The target is an MPN domain-containing protein from an unclassified alphaproteobacterium, possibly one domain of a longer chain. Its binding site is a helix and the neighbouring loops, where we start with a 66-residue minibinder.

Target sequence: MILLTKHQMNKILSHSEGAYPEECCGLLVGERRSGDIYVYEVHESTNIADTPVDRFEIDPQLRFDLERRMRRENLDLVGVYHSHPDGPALPSQTDIERAWESNLVWLITAVKGGNAVDLTAHILIGSELRFEETSLEIIASDCDISISDGLDFGHD

Starting binder: MAARYSSPEYRRFWRRFLAIYGRGARPGSPRYRRLRERFDALYEDYVSSGDDAEELREIFRRVERQ

The predicted pose of the binder on its target:
């Protein structure tokens, strides 16, 4: 399961809408705990693909800058996100052919006529070169994020 | 400056960068040139920050493992 805050989701959706009619892309930084993935940071990337209307490429500068910081801060690269302008929130054949990193979650936003309409999560299954959809939970956390006056860690 | 970008060390890192990002990019193609420009920028960033080659080598290991 991958967990996002509402703020993180909105950042991804806004990026995807702003890039329309091109694909947006970015990286997710966080940690893996007990089989779940917790996203702490959403990092927007310039889409450096030759044809950004139908594919994406993450800027290597972003990846290398994040690796430098993550090494010092004990954080992980946990995912990648991109959008499909006027297409479904499902891995495309291009996504399958270009995927080579296991252990990352792939978030896909469907953007129809400039509006984000769907968001899904997928994992790459090892050497099988196929995606499986995984559970995405949007935490409506009110420790939110928008207000930093407190220490509200809701342990259950 | 030009010597910095033509050293044996530079060429070893460039080759590793191409192995990760340069799939299907032929020398002389527009894609190959853009990859070279991006690599030169990130390499200069490491050099100018005072980082040594071992730090860059470790980051390549992390990128390559994923």
């Amino acid at each position: 399961m991958i967990l996002l805050t509402k703020h993180q989701m909105n950042k991804i959706l806004s990026h995807s809408e702003g890039a329309y009619p091109e694909e947006c892309c970015g990286l997710l930084v966080g940690e893996r705990r007990s089989g779940d993935i917790y996203v702490y940071e959403v990092h927007e990337s310039t889409n450096i693909a030759d044809t950004p209307v139908d594919r994406f490429e993450i800027d290597p500068q972003l990846r290398f800058d994040l690796e430098r910081r993550m090494r010092r801060e004990n954080l992980d690269l946990v995912g990648v996100y991109h959008s499909h302008p006027d297409g479904p929130a499902l891995p495309s054949q291009t996504d399958i052919e270009r995927a080579w990193e296991s252990n990352l979650v792939w978030l896909i936003t469907a953007v129809k006529g400039g509006n984000a309409v769907d968001l899904t999560a997928h994992i790459l299954i090892g050497s099988e070169l196929r995606f499986e959809e995984t559970s995405l939970e949007i935490i409506a956390s009110d420790c939110d994020i928008s207000i930093s006056d407190g220490l509200d860690f809701g342990h259950d | 400056m030009a010597a910095r970008y033509s050293s044996p060390e530079y060429r070893r890192f460039w080759r590793r960068f191409l192995a990760i990002y340069g799939r299907g990019a032929r020398p002389g193609s527009p894609r190959y040139r853009r990859l070279r420009e991006r690599f030169d920028a990130l390499y200069e960033d490491y050099v100018s920050s005072g980082d040594d080659a071992e730090e860059l080598r470790e980051i390549f290991r992390r990128v390559e493992r994923q």

The target helix presents hydrophobic P60 and F64 alongside charged R63, E67, R68 and R71, with acidic D50, E57 and D59 nearby. All structures and outcomes here are computed, and none is confirmed by experiment. Each mutant is compared with the parent sequence, the best design so far. Mutated residues belong to the binder, and their partners to the target.

## R31K/R38K

On the binder's second helix, R31 forms a salt bridge with target E57, and R38 rests against I48. Compared with the parent, R31K/R38K ranks far lower for predicted binding. It has no reliable pose. Lysine keeps the charge, so arginine's reach or flat tip may matter at either position.

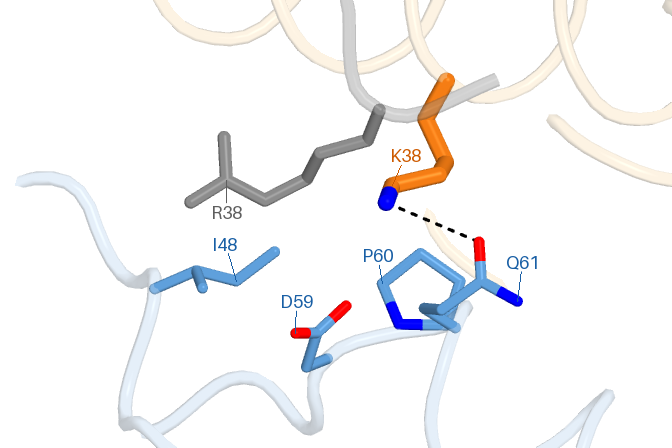
R38K near target I48 and D59, with the old side chain gray, the new one orange and target residues blue. These views use one predicted model apiece and draw its polar contacts as dashes; the text goes by what most predictions agree on, which may be fewer bonds.

## E55W/V63W

On the third helix, E55 pairs with target R71, and V63 sits against R63 and F64. E55W/V63W leaves a much weaker predicted binder. Its placement is uncertain, but a lost salt bridge and crowding around F64 are both plausible causes.

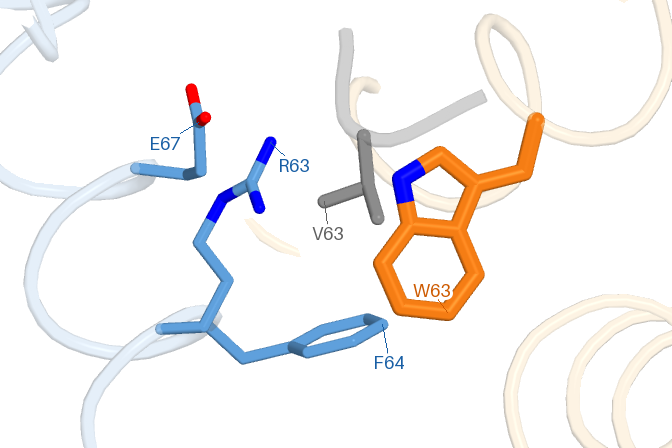
V63W overlaid on the parent's pose, with target R63, F64 and E67.

## Y21D/E58R

Y21, on the first helix, covers target P60 and F64, while E58 only grazes R71. The computed verdict on Y21D/E58R is strongly destabilizing for binding. No dependable pose emerges. Aspartate would put charge on a hydrophobic patch, and arginine could repel R71.

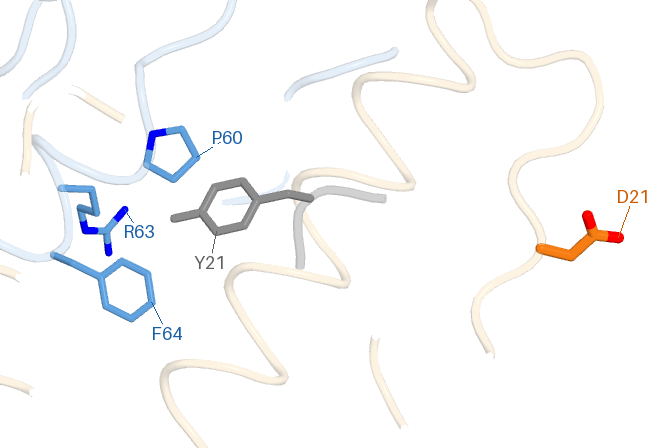
Y21D overlaid on the parent's pose, with target P60, R63 and F64.

## F17L/E58D

Binder F17 lies against target P60, and E58 skims R71. With F17L/E58D, the predicted interaction is heavily disfavoured. The docking becomes uncertain, perhaps because leucine lacks the flat ring that suits packing against proline.

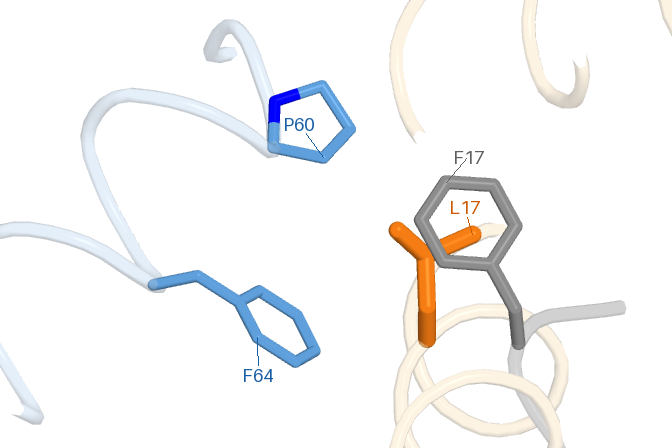
F17L overlaid on the parent's pose, with target P60 and F64.

## E58D/R62Q

This mutant pairs the peripheral E58 with R62, which lies along target E67 and forms a salt bridge with it. E58D/R62Q is expected to associate much less readily than the parent. There is no trustworthy pose. Glutamine cannot supply the salt bridge, though aspartate could also weaken the helix.

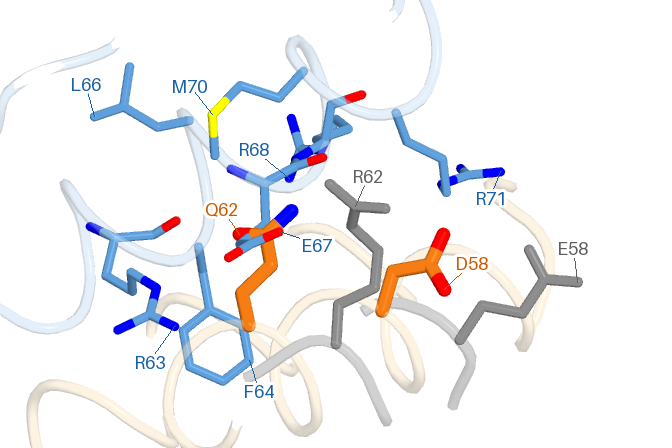
R62Q and E58D overlaid on the parent's pose, with target E67 and R71.

## Y21A/R31G

Binder Y21 contacts target P60 and F64, and R31 reaches E57. Y21A/R31G ranks far below the parent in predicted binding. It finds no convincing pose, probably reflecting the removal of an aromatic ring, a charge pair, or both.

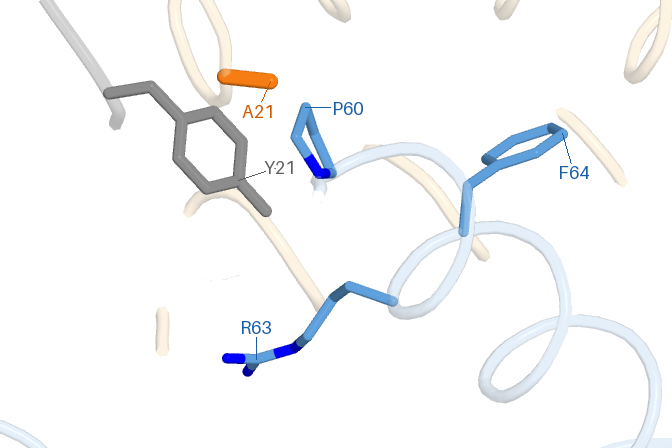
Y21A beside target P60, R63 and F64.

## F17L/E58P

Again the positions are F17, on target P60, and E58, at the edge of R71. F17L/E58P makes the modelled binder far weaker. Its pose is unresolved. Proline probably disrupts the third helix, so this says little about F17L alone.

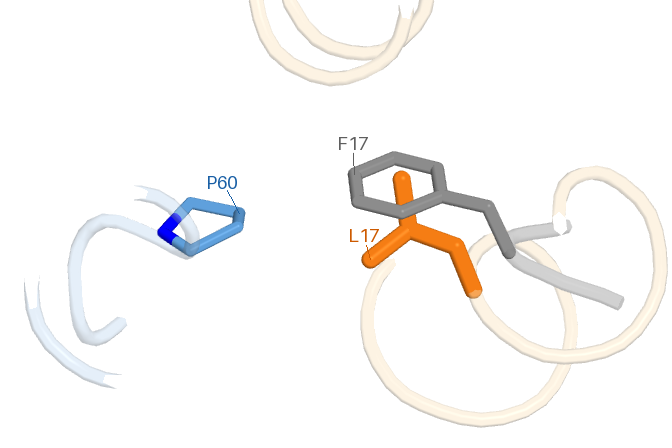
F17L beside target P60.

## R31K/L42G

R31 pairs with target E57, and L42, on the second helix, touches F64. The prediction for R31K/L42G is severely destabilized binding. No clear pose remains. Glycine removes hydrophobic contact and tends to loosen helices, and lysine may add to the cost.

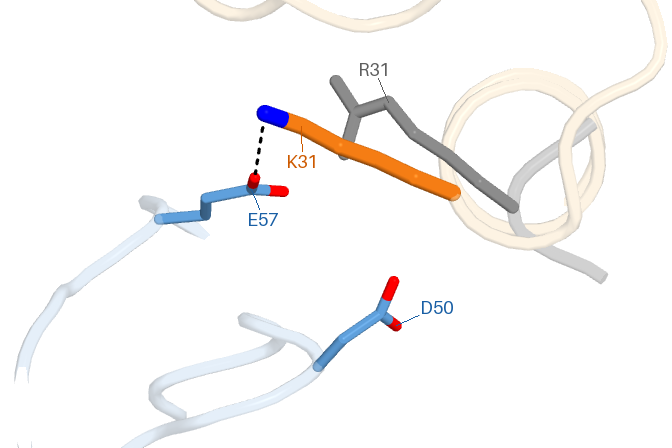
R31K near target D50 and E57.

## Y21W/R31W

Tryptophan replaces both Y21, on target P60 and F64, and R31, the partner of E57. Under Y21W/R31W, binding is predicted to be strongly disfavoured. The complex cannot be placed reliably. The larger ring may not fit at 21, and the charge at 31 is gone.

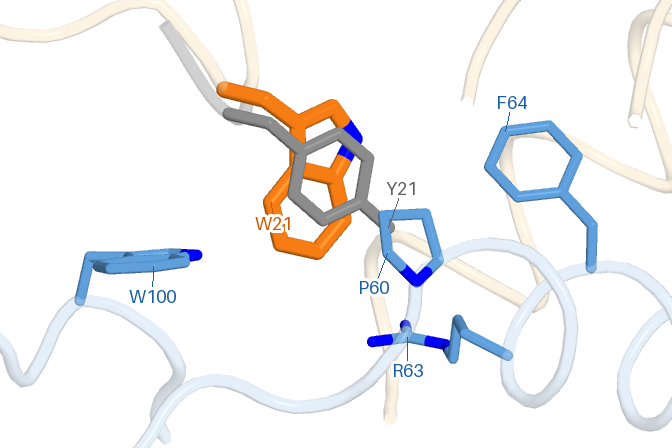
Y21W overlaid on the parent's pose, with target P60, F64 and W100.

## D45M/E55R

Binder D45 hydrogen bonds to target Q61 and pairs with R68, despite sitting near acidic D65. E55 pairs with R71. D45M/E55R is modelled as associating far less readily. With no firm pose, the likely explanation is that two arginines lose their acidic partners, and one now faces a like charge.

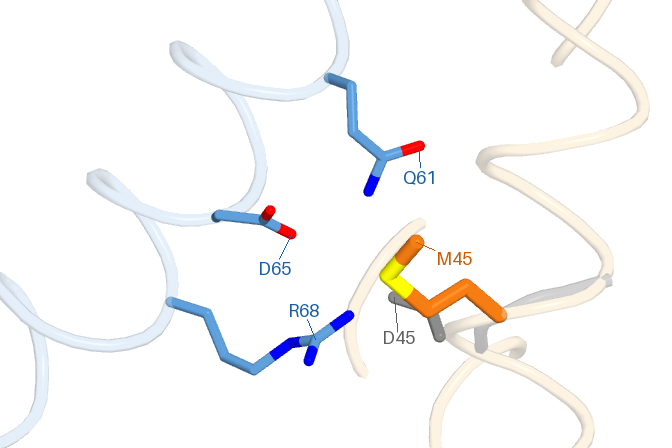
D45M overlaid on the parent's pose, with target Q61, D65 and R68.

## Y21F/I59V

Y21 covers target P60 and F64, while binder I59 touches F64, E67 and R68. Against the parent, Y21F/I59V ranks lower for predicted binding. The drop is less severe than the earlier ones, but the pose is still uncertain. Losing just a hydroxyl and a methyl group may be enough to loosen the fit.

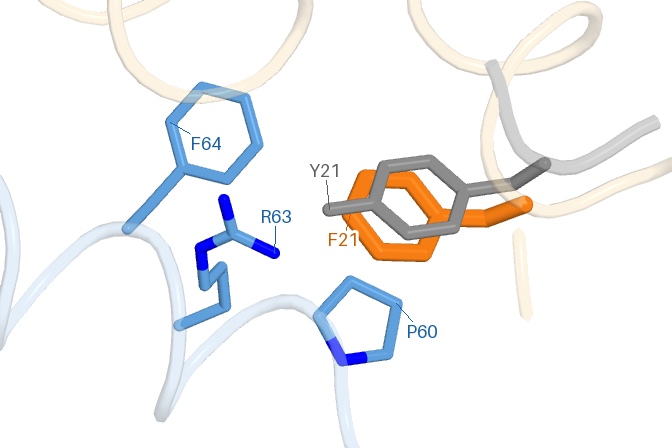
Y21F beside target P60, R63 and F64.

## L42I/Q66R

L42 touches target F64. The binder's terminal Q66 hydrogen bonds to R63 and rests on E101. L42I/Q66R yields a stronger predicted binder.

I42 now contacts P60 and Q61 as well as F64, while R66 lies against W100 and hydrogen bonds to its backbone. Binder F17 also gains F64, and R38 shifts from I48 to D59. Fuller central packing and a grip on the loop could both contribute. This becomes the parent sequence.

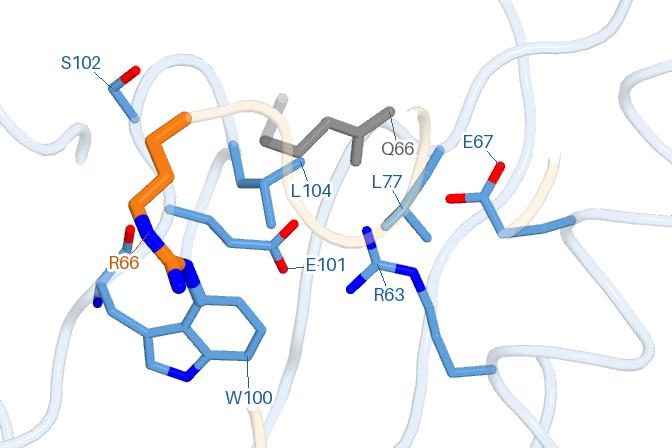
Q66R among target R63, W100, E101 and S102.

## I20H/Y46F

In this parent, binder I20 touches target W100, and Y46 has no persistent contact. I20H/Y46F is computed to stabilize binding.

H20 keeps the W100 contact, F46 settles against R68, and binder R62 gains a backbone hydrogen bond with target R63. Histidine's ring may suit tryptophan, and phenylalanine may suit arginine's hydrocarbon stem, but their effects cannot be separated. Both mutations carry forward.

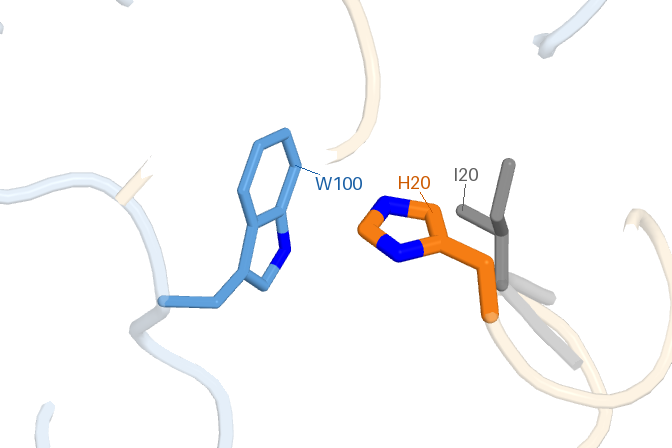
I20H beside target W100.

## E58A/V63I

Binder E58 now rests on target R71, and V63 on R63 and F64. With E58A/V63I, the modelled interaction is disfavoured.

A58 hardly reaches R71, while I63 adds contact with W100. Binder R38 slips from D59 back to I48, D51 loses a salt bridge to target R72, and R62 loses its backbone hydrogen bond. The larger isoleucine may nudge the binder out of position. The parent stays.

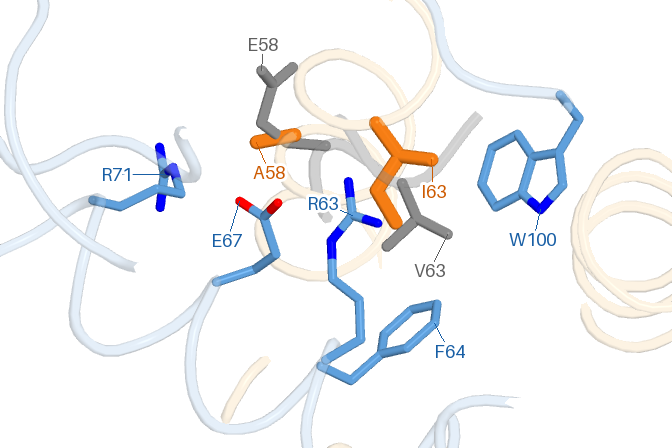
V63I and E58A near target R63, F64, R71 and W100.

## R34K/E58A

R34, on the second helix, pairs with target D50 and hydrogen bonds to the backbone of I48. E58 rests on R71. R34K/E58A is predicted to associate more readily than the parent.

K34 keeps both polar contacts and adds packing against I48. A58 gives up most contact with R71, but alanine favours helices, which may compensate. This is the new parent, and it casts suspicion on V63I in the previous mutant.

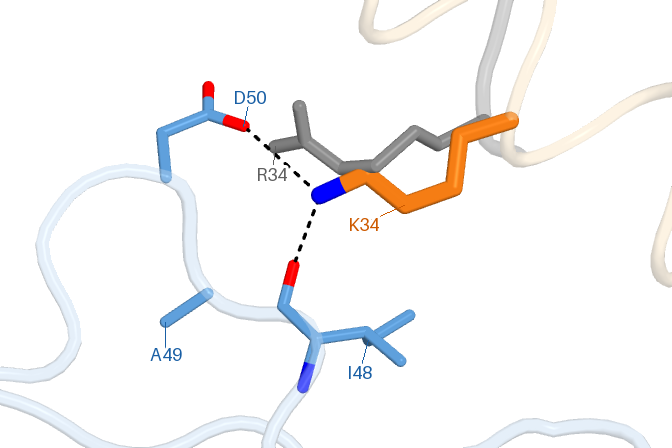
R34K beside target I48, A49 and D50.

## A2P/V63I

Binder A2 makes no lasting contact, while V63 touches target R63 and F64. A2P/V63I ranks below its parent for predicted binding.

P2 also stays clear of the target, and I63 adds contact with E67. Both mutants carrying V63I fall behind, suggesting that valine is the better size, though these contacts alone do not explain the loss.

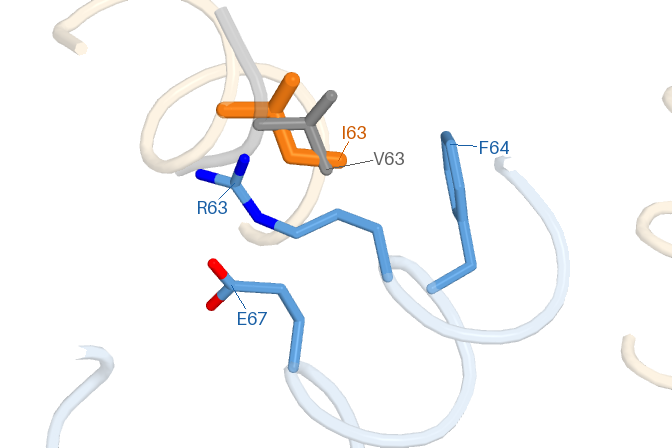
V63I beside target R63, F64 and E67.

## R38V/E64K

Binder R38 now lies against target D59 and forms a salt bridge with it, while E64 just brushes W100. R38V/E64K leaves a far weaker binder in the prediction. No reliable pose survives. Valine cannot pair with D59, though the charge reversal at 64 may also matter.

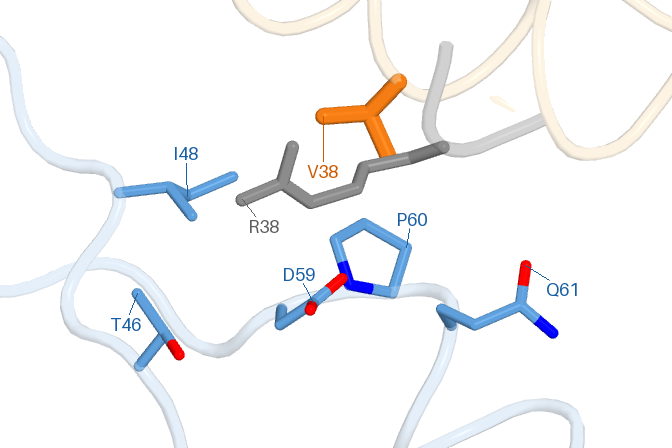
R38V near target I48, D59 and P60.

## R38H/R61A

R38 pairs with target D59, whereas binder R61 has no regular partner. The computed effect of R38H/R61A is a large destabilization of binding.

H38 touches I48 and P60 instead of D59, and A61 remains unengaged. Binder R66 gains contact with E101, but R62 loses its backbone hydrogen bond. Histidine, shorter and mostly neutral, seems a poor substitute for arginine here.

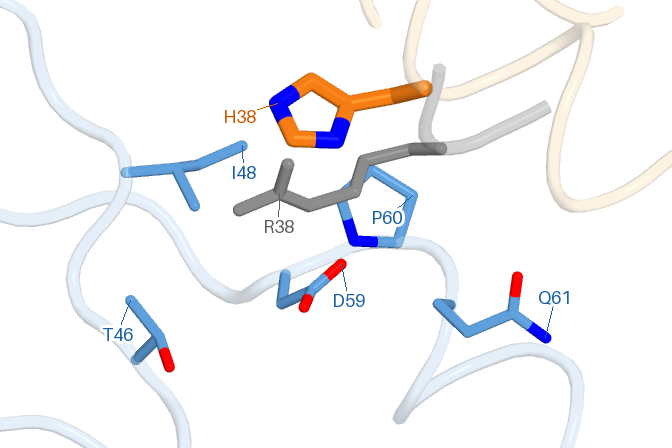
R38H among target I48, D59 and P60.

## R38H/I42L

Here R38, the partner of target D59, changes along with I42, which spans P60, Q61 and F64. Under R38H/I42L, the predicted interaction is greatly disfavoured. The pose is uncertain. Losing the D59 salt bridge is a likely cause, and returning to leucine may also reduce packing.

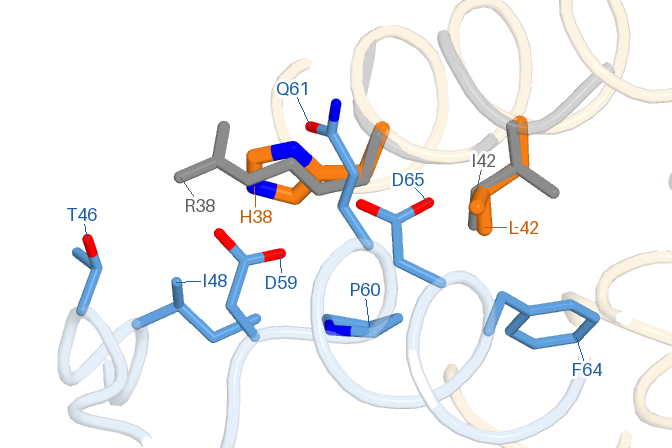
R38H and I42L overlaid on the parent's pose, with target D59, P60, Q61 and F64.

## What this target wants

The best design carries I20H, R34K, L42I, Y46F, E58A and Q66R. Its predicted binding is far better than the starting binder's, with a confidently modelled interface.

Final binder: MAARYSSPEYRRFWRRFLAHYGRGARPGSPRYRKLRERFDAIYEDFVSSGDDAEELRAIFRRVERR

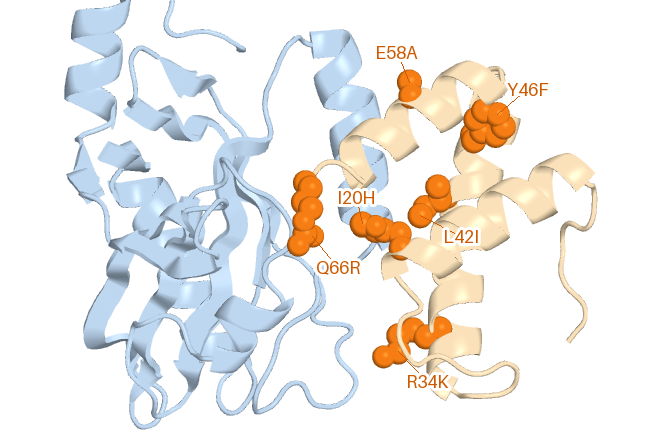
The final complex, with the target pale blue, the binder pale orange and the mutated side chains as orange spheres.

The predictions favour a closely fitted hydrophobic centre over target P60 and F64. The binder supplies aromatic F17 and Y21 along with I42, L56, I59, F60 and V63. At its edge, H20 and R66 rest on target W100.

Around that centre, they favour complementary charges. Binder R31, K34, R38 and R62 meet target E57, D50, D59 and E67 respectively, while acidic D51 and E55 meet R68 and R71. Lysine suits position 34, but every mutant replacing arginine at 31 or 38 fares far worse, even with lysine.

Because the mutations come in pairs, individual preferences remain inferences. Still, the predictions argue against replacing F17 or Y21, enlarging V63, removing or reversing paired charges, and putting glycine or proline into the interface helices.